Editing an antibody Fv against a HicB family antitoxin

The target is a toxin-antitoxin system HicB family antitoxin from Verrucomicrobiota: MTRKQIKAQAAHYAKFVEWSDEDQCFIGRCPEIMAGGVHGGDEARVYAELCQAVEEMVGLIHTDGHAMPDPLGKKDFSGKFVLRVEPAMHHRLAAKALAAGESLNSFCVKTLVKA

The starting Fv, numbered sequentially along each chain: VH: EVQLQQSGAELVKPGASVKLSCTASGFSITSSDMHWVKQRPEQGLEWIGRIRSSDGLTKYDPKFQGKATITADTSSNTAYLQLSSLTSEDTAVYYCARLFGYPYWGQGTTLTVSS VL: DIVLTQSQKFMSTSVGDRVSVTCKASQNIDQFLAWYQQKPGQSPKALIYSASNRFSGVPDRFTGSGSGTDFTLTISNVQSEDLAEYFCQQFYSSPYTFGGGTKLEIK

Co-folded model of the target and the binder:
């Protein structure tokens, strides 16, 4: 792969940087393609280092002749999944949906949209 | 090819100090955190700590605070683990690892603390 | 500290079988869990990252599943070379703790 192709592939993987109270620093992560995280005190620098690390990982996978992980943005999602909740939570959601005149699914979808 | 080459087995007396080394090839230790892990048959794997060699930023498991000191020499591409005030509880195999991105582990260094 | 519990320390199986190794976290760790294989006399080898993604070069018979607190490594069509100890490690927060390990024996 060329450097341009590596950068294009790496751009598809979701990257995020968050403050960790436990580690007392920023942690940059890209769980679709990498384990662990990049640590540091400067958020922008952590993000830049994370981008470089993802590019290195893309290059390594290609050189080893292995399949590139599919990024979430290119995956097909059915829109169906199982959510397990405590019985008390299930009861409250069902009661709220009934009070709102909605199915449990419809009520939950409206609530999840606010996330 | 990424490799982590660790220093040879050590036999040391209680109360002494030892410094174990881990030399990387195929990548710069400035591009990722270097980790140290202790392994004993009955206690399993224990994470000791990590270093970001680019600025010397370290983090330790509290159990190893005061026992372990992790350092790096970027010019030799080598990470170090120093253990002080050795006791029989420090007898173990010690691994260095790159746990960010694709994980690579060194071959391990056996430390025996014997009176 | 986040405690990872692998409830079965030893498992015995036969070639061709399907086995499942479990790892339970003491708190939510999202998907930030990896699985390792360690053969006798060797250093750990990475199998799974982010709970369910195989590292490149890992056979398809190894699958990871779970999120939050309950995680499973499943080995389908077990082969004789799968004789090893398997353990999990969390990357949610330091210290990056390990599970106690599960030794798989092939009878």
């Amino acid at each position: 792969m060329t450097r341009k192709q590596i950068k294009a592939q790496a751009a598809h993987y979701a990257k995020f940087v968050e403050w960790s109270d436990e580690d007392q620093c920023f942690i940059g992560r890209c769980p679709e393609i990498m384990a662990g995280g990049v640590h540091g005190g400067d958020e922008a620098r952590v993000y830049a280092e994370l981008c470089q690390a993802v590019e290195e990982m893309v290059g390594l996978i290609h050189t080893d002749g292995h399949a590139m992980p599919d990024p979430l943005g290119k995956k097909d999602f059915s829109g169906k999944f199982v959510l397990r909740v405590e019985p008390a939570m299930h009861h409250r959601l069902a009661a709220k949906a009934l009070a709102a005149g909605e199915s449990l699914n419809s009520f939950c979808v409206k609530t999840l949209v606010k996330a | 090819e990424v490799q982590l080459q660790q220093s040879g087995a050590e036999l040391v007396k209680p109360g002494a100090s030892v410094k174990l080394s881990c030399t990387a090839s195929g990548f710069s230790i400035t591009s990722s955190d270097m980790h140290w892990v202790k392994q004993r048959p009955e206690q399993g794997l224990e994470w000791i700590g990590r270093i970001r060699s680019s600025d010397g930023l370290t983090k330790y498991d509290p159990k190893f605070q005061g026992k372990a000191t992790i350092t790096a020499d970027t010019s030799s591409n080598t990470a170090y683990l120093q253990l002080s005030s050795l006791t029989s509880e420090d007898t173990a195999v010690y691994y260095c690892a790159r746990l960010f991105g694709y994980p690579y582990w060194g071959q391990g260094t056996t430390l025996t603390v014997s009176s | 500290d986040i405690v990872l519990t692998q409830s079965q320390k030893f498992m015995s199986t036969s070639v061709g079988d399907r086995v499942s190794v479990t790892c339970k976290a003491s708190q939510n760790i999202d998907q930030f869990l990896a699985w390792y294989q360690q053969k006798p006399g060797q250093s750990p080898k990475a199998l799974i990252y982010s709970a369910s993604n195989r590292f490149s070069g890992v056979p398809d018979r190894f699958t990871g599943s779970g999120s939050g607190t309950d995680f499973t490594l499943t080995i389908s069509n077990v082969q004789s070379e799968d004789l090893a100890e398997y353990f999990c490690q969390q990357f949610y927060s330091s210290p990056y703790t390990f599970g106690g390990g599960t030794k798989l024996e092939i009878k």

All structures and binding effects here come from computed models of the complex, not from measurements.

Consider VH p.Arg52Leu with VH p.Phe100Leu. Arg52, in CDR-H2, hydrogen-bonds to the backbone of target His39 and forms a salt bridge with Glu49. Phe100, in CDR-H3, lies against target Met34, Gly36, Gly37, Val38, Leu50 and Ala53. Relative to the starting design, our reference, predicted affinity is lowered. No reliable binding mode emerges. Leucine cannot replace arginine's polar bonds, which may matter, but either edit could be responsible.

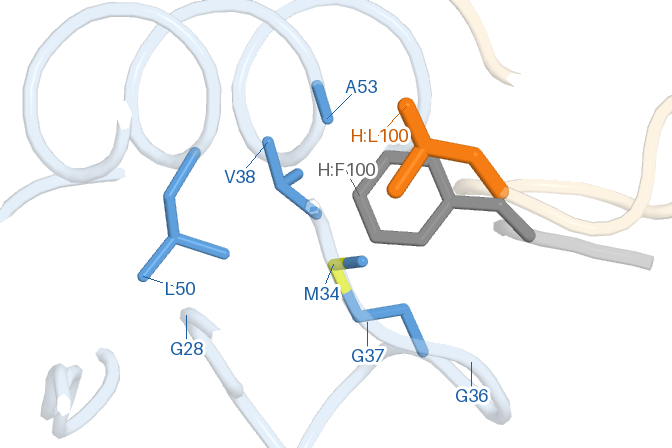
VH p.Phe100Leu near target Met34, Val38 and Ala53, with the old side chain gray, the new one orange and the target's residues blue. These views use one predicted model apiece and draw its polar contacts as dashes; the description keeps to bonds found in a majority of the models.

The next candidate combines VH p.Arg50Tyr, VH p.Phe100Arg and VL p.Ser94Thr. Arg50 rests on target His39, Phe100 covers the patch around Val38, and Ser94 hydrogen-bonds to target Asp23. Checked in silico, this looks like a wash. Tyr50 still meets His39, Arg100 reaches Met34, Val38 and Ala53, and Thr94 bonds to Asp23, now through its backbone too. Each replacement keeps some of the old job, which may explain the tie. The reference stays.

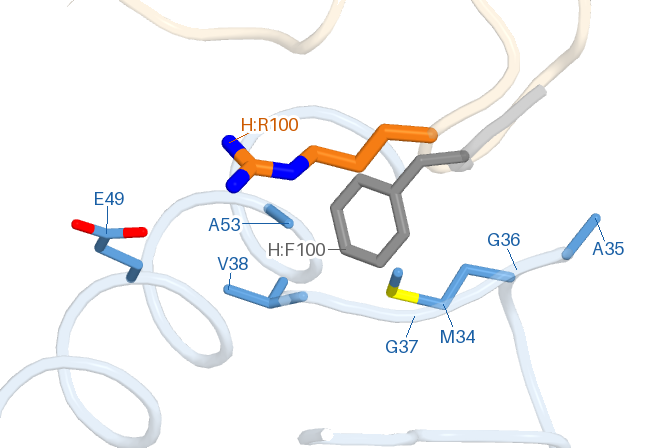
VH p.Phe100Arg near target Met34, Val38 and Ala53.

Now take VL p.Ser50Leu with VL p.Tyr96Pro. Ser50, in CDR-L2, touches target Pro31 and bonds to its backbone, while Tyr96, in CDR-L3, packs against and hydrogen-bonds to target His39. Next to the reference, this candidate is predicted to bind far worse. The model cannot place it with confidence. Both hydroxyls are gone, and proline may also distort the loop.

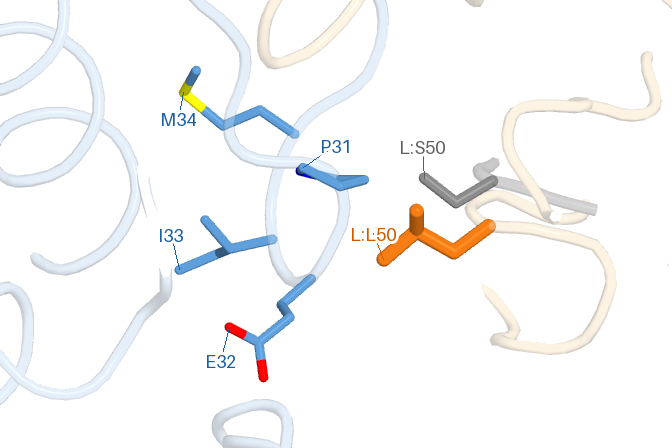
VL p.Ser50Leu laid onto the earlier design's pose, near target Pro31 and Met34.

Another candidate carries VH p.Arg50Tyr, VH p.Phe100Gln and VL p.Tyr92Gln. The old VH residues contact target His39 and the Val38 patch respectively, and Tyr92 bonds through its backbone to target Arg29. These edits are expected to strengthen the complex. Tyr50 keeps His39 and adds a hydrogen bond to Asp23, Gln100 touches just Val38, and Gln92 retains the backbone bond. VH Asp33 and Arg52 also engage His39 more closely. A better fit around that histidine plausibly helps, though no edit is isolated. All three enter the reference.

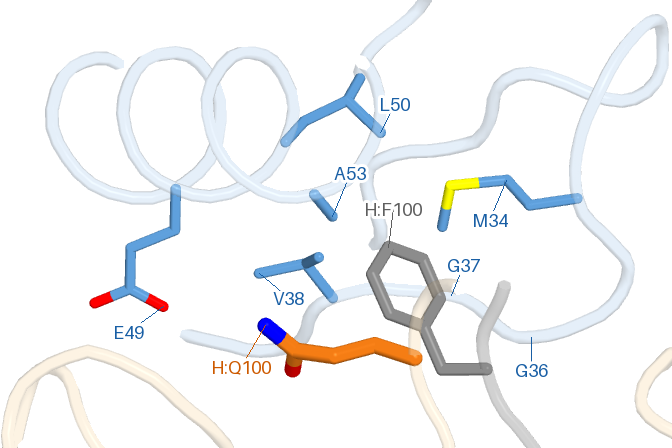
VH p.Phe100Gln near target Met34, Val38 and Glu49.

Consider VH p.Asp33Arg, VL p.Ser50Asn and VL p.Tyr96Asn. Asp33, in CDR-H1, bonds to both the side chain and backbone of target His39. Ser50 now bonds to the backbone of target Pro31 and Met34, and Tyr96 to Asp23 and His39. Modelled affinity drops far below the reference's. There is no dependable pose to inspect, but reversing a charge on one side of His39 and shortening its partner on another could well dismantle that network.

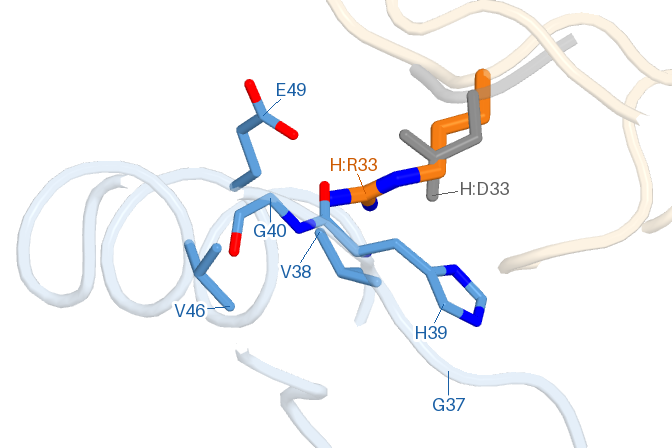
VH p.Asp33Arg laid onto the earlier design's pose, near target His39 and Glu49.

Next come VH p.Tyr50Glu, VH p.Ser54Tyr and VL p.Phe32Leu. Tyr50 links target Asp23 and His39, Ser54 touches target Arg45, and Phe32, in CDR-L1, lies on target Arg29 and Pro31. In silico, this looks like a major downgrade. The binder finds no convincing placement. Glutamate beside Asp23 may be repelled, although the added bulk at VH 54 and the lost ring at VL 32 are also suspects.

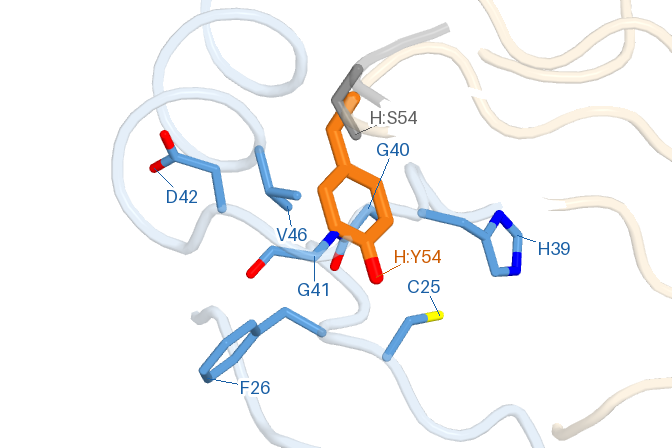
VH p.Ser54Tyr laid onto the earlier design's pose, near target Gly40, Gly41 and Asp42.

Take VH p.Tyr50Asn with VL p.Asn53Arg. Tyr50 contacts target Asp23 and His39, while Asn53 only grazes target Glu32. Next to the reference, the pair is predicted to bind worse. Arg53 packs against Glu32 and bonds to the backbone of Asp70, but Asn50 holds no lasting contact. VH Asp33 loses part of its hold on His39, and VH Lys59 its bond to the Glu22 backbone. Asparagine is probably too short to stand in for the ring.

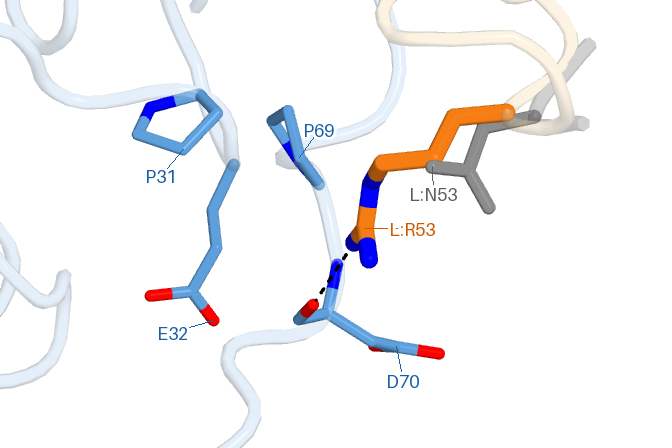
VL p.Asn53Arg near target Glu32 and Asp70, with the old binder laid onto the new pose.

The following candidate has VH p.Tyr50Gln, VH p.Ser54Asn and VL p.Tyr49Trp. Tyr50 again starts on target Asp23 and His39, and Ser54 on Arg45. Tyr49, a framework residue, lies across target Ile33, Met34, Ala35 and Met57. The set is expected to weaken the complex greatly. Its binding mode is left uncertain. Losing the VH ring may hurt, and tryptophan may crowd the target loop, but these effects cannot be separated.

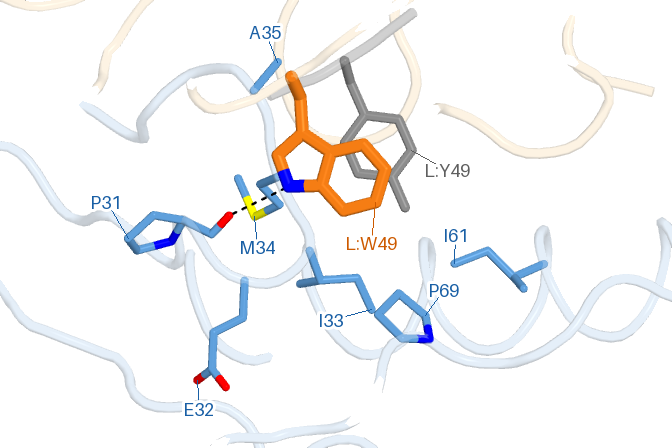
VL p.Tyr49Trp near target Ile33, Met34 and Ala35.

Consider VL p.Ser50Tyr alone, replacing the serine that bonds to the backbone of target Pro31 and Met34. Relative to the reference, computed affinity is lowered. Tyrosine rests on Pro31 without making those bonds. Elsewhere, VH Leu99 and VL Ser56 gain bonds to target Gly36 and His66, but VH Tyr102 leaves Leu60 and VH Arg52 approaches the like-charged Arg45. The site seems to suit a short hydroxyl side chain that can tuck against the backbone.

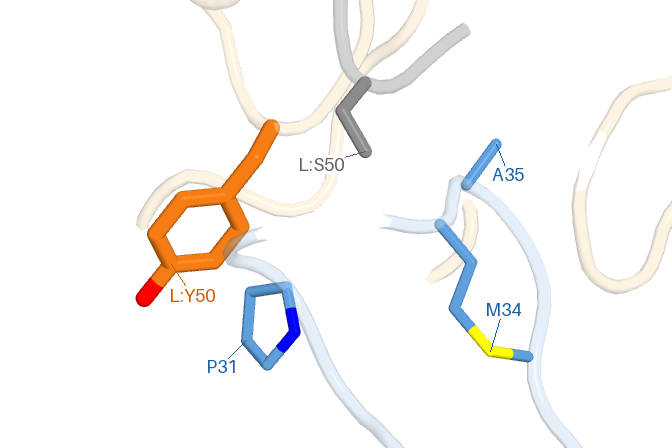
VL p.Ser50Tyr near target Pro31, Met34 and Ala35.

Then there is VL p.Tyr49Arg, which swaps out the ring lying on target Ile33, Met34, Ala35 and Met57. Checked in silico, it looks like a large downgrade. Arginine keeps the loop contacts and bonds to the backbone of Glu32 and Ile33, though it misses Met57. VH Leu99 also gains a backbone bond to Gly36. These contacts hardly explain so large a drop; burying a charge against a mostly nonpolar surface is one possible cost.

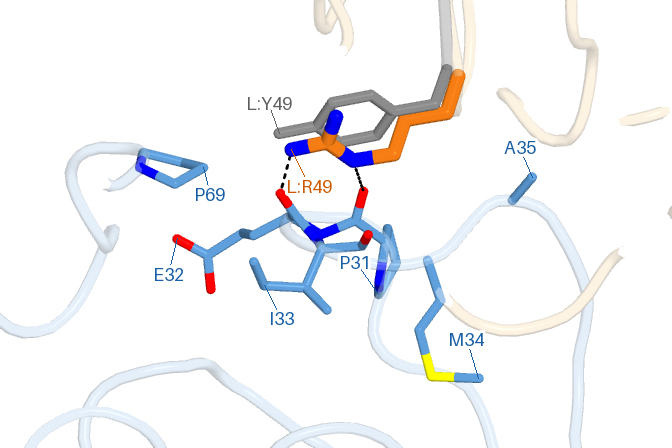
VL p.Tyr49Arg near target Glu32, Ile33, Met34 and Ala35, with the old binder laid onto the new pose.

Now take VH p.Asp55Glu with VL p.Phe91Trp. Asp55 bonds to the backbone of target Gly41. Phe91 sits on target Ala35 and Gly36, with its backbone bonded to Arg29. Next to the reference, this candidate is predicted to bind better. Glu55 keeps its bond and also packs on Gly40. Trp91 retains Arg29 and Gly36 but not Ala35, and VL Ser56 gains a bond to His66. Larger side chains of similar chemistry may better cover the exposed backbone at these glycines. Both edits join the reference, with the credit undivided.

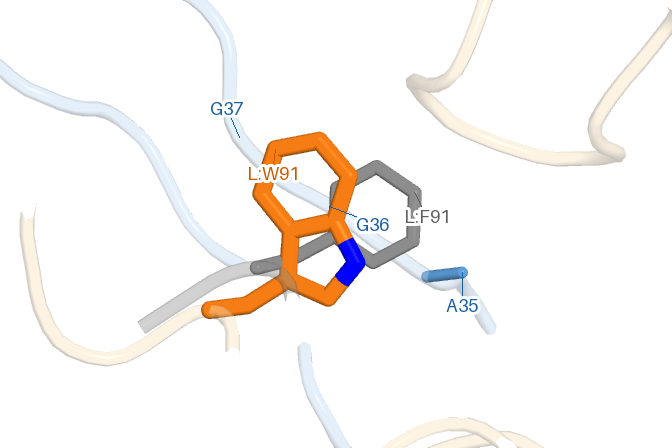
VL p.Phe91Trp near target Ala35, Gly36 and Gly37.

Next is VH p.Arg52Lys. Arg52 bonds to the backbone of target His39, packs on His39 and Gly40, and pairs with Glu49, while sitting close to Arg45. The edit is expected to strengthen the complex. Lysine gives up the packing but keeps the backbone bond and salt bridge, and no longer crowds Arg45. It likely preserves the useful charge with less repulsion. Lys52 goes into the reference.

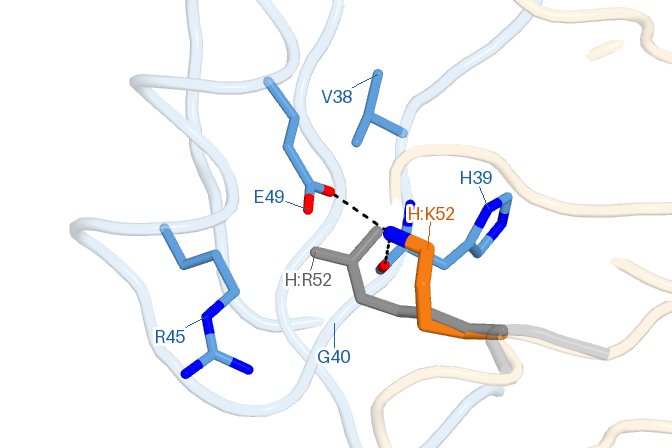
VH p.Arg52Lys near target His39, Arg45 and Glu49.

Consider VH p.Thr30Ser, VH p.Leu99His and VL p.Ser50Gly. Thr30 just brushes target Glu49, Leu99 skims Ala35 and Gly36, and Ser50 touches Pro31 and bonds to its backbone. Relative to the reference, predicted affinity is lowered. His99 remains a marginal contact, and neither Ser30 nor Gly50 stays on the target. The missing VL serine hydroxyl is a likely cause, consistent with the earlier replacements there, though it is not isolated here.

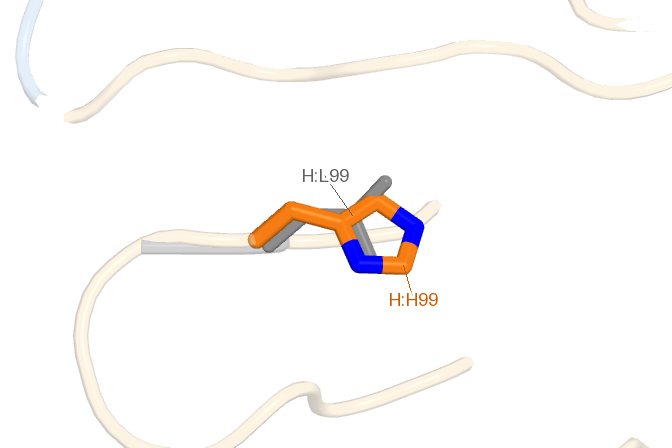
VH p.Leu99His, with no target residue close enough to be drawn.

Another candidate pairs VH p.Glu55Gln with VH p.Lys59Ser. Glu55 contacts target Gly40 and Gly41, while Lys59 holds target Glu22 by a salt bridge, packing and a bond to its backbone. In silico, this looks like a downgrade. Gln55 keeps its contacts and adds Arg45 and the Asp42 backbone, but Ser59 falls away from the target. VL Ser93 picks up Glu22, and VL Tyr96 takes over the Asp23 bond from VH Tyr50. The lost salt bridge probably matters, although removing the charge at VH 55 could too.

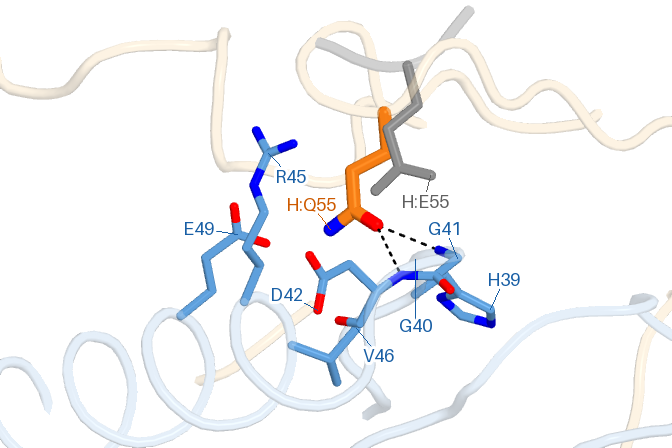
VH p.Glu55Gln near target Gly40, Gly41, Asp42 and Arg45.

Take VL p.Tyr49Phe. In the current reference, Tyr49 lies along target Glu32 through Ala35 and bonds to the Glu32 backbone. This candidate is predicted to bind about equally well. Phenylalanine preserves the packing without that bond, and VL Asn53 gains one to the Pro31 backbone. Together with the arginine result, this suggests the ring matters more than its hydroxyl. The reference keeps tyrosine.

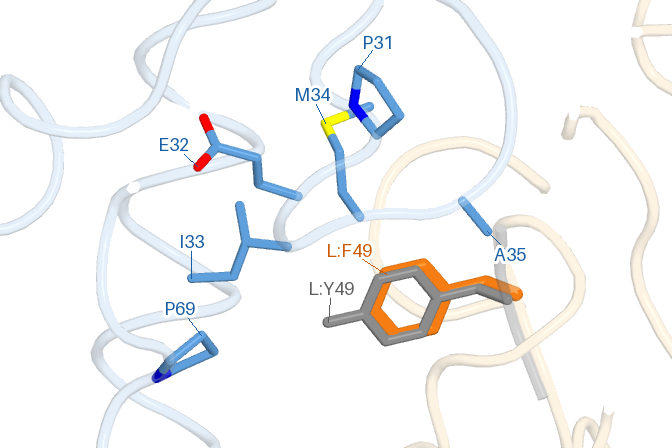
VL p.Tyr49Phe near target Glu32, Ile33, Met34 and Ala35.

The best design overall carries VH p.Arg50Tyr, p.Arg52Lys, p.Asp55Glu and p.Phe100Gln, plus VL p.Phe91Trp and p.Tyr92Gln. It has a confidently modelled interface and is predicted to bind far better than the start.

Its sequence: VH: EVQLQQSGAELVKPGASVKLSCTASGFSITSSDMHWVKQRPEQGLEWIGYIKSSEGLTKYDPKFQGKATITADTSSNTAYLQLSSLTSEDTAVYYCARLQGYPYWGQGTTLTVSS VL: DIVLTQSQKFMSTSVGDRVSVTCKASQNIDQFLAWYQQKPGQSPKALIYSASNRFSGVPDRFTGSGSGTDFTLTISNVQSEDLAEYFCQQWQSSPYTFGGGTKLEIK

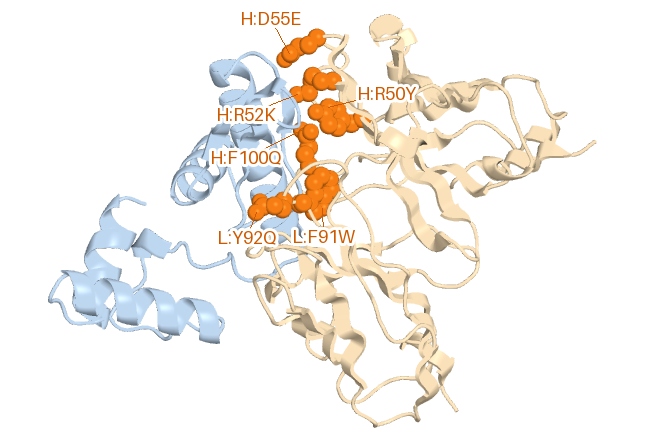
The whole final complex, with the target pale blue, the binder pale orange and the side chains that differ from the start as orange spheres.

For this target, the predictions favor surrounding His39 with an acid at VH 33 and tyrosines at VH 50 and VL 96. They favor lysine at VH 52, pairing with target Glu49 while clearing Arg45, and lysine at VH 59 for Glu22. Along the target's Pro31 to Gly36 loop, they favor tyrosine or phenylalanine at VL 49 and serine at VL 50. Glutamate at VH 55, glutamine at VH 100 and VL 92, and tryptophan at VL 91 are supported only in combination.

The clearest things to avoid are arginine at VL 49 and a bulky ring at VL 50, each predicted to weaken binding on its own. Candidates that remove the tyrosines or the acid around His39 also fare poorly in the models, though always alongside other edits.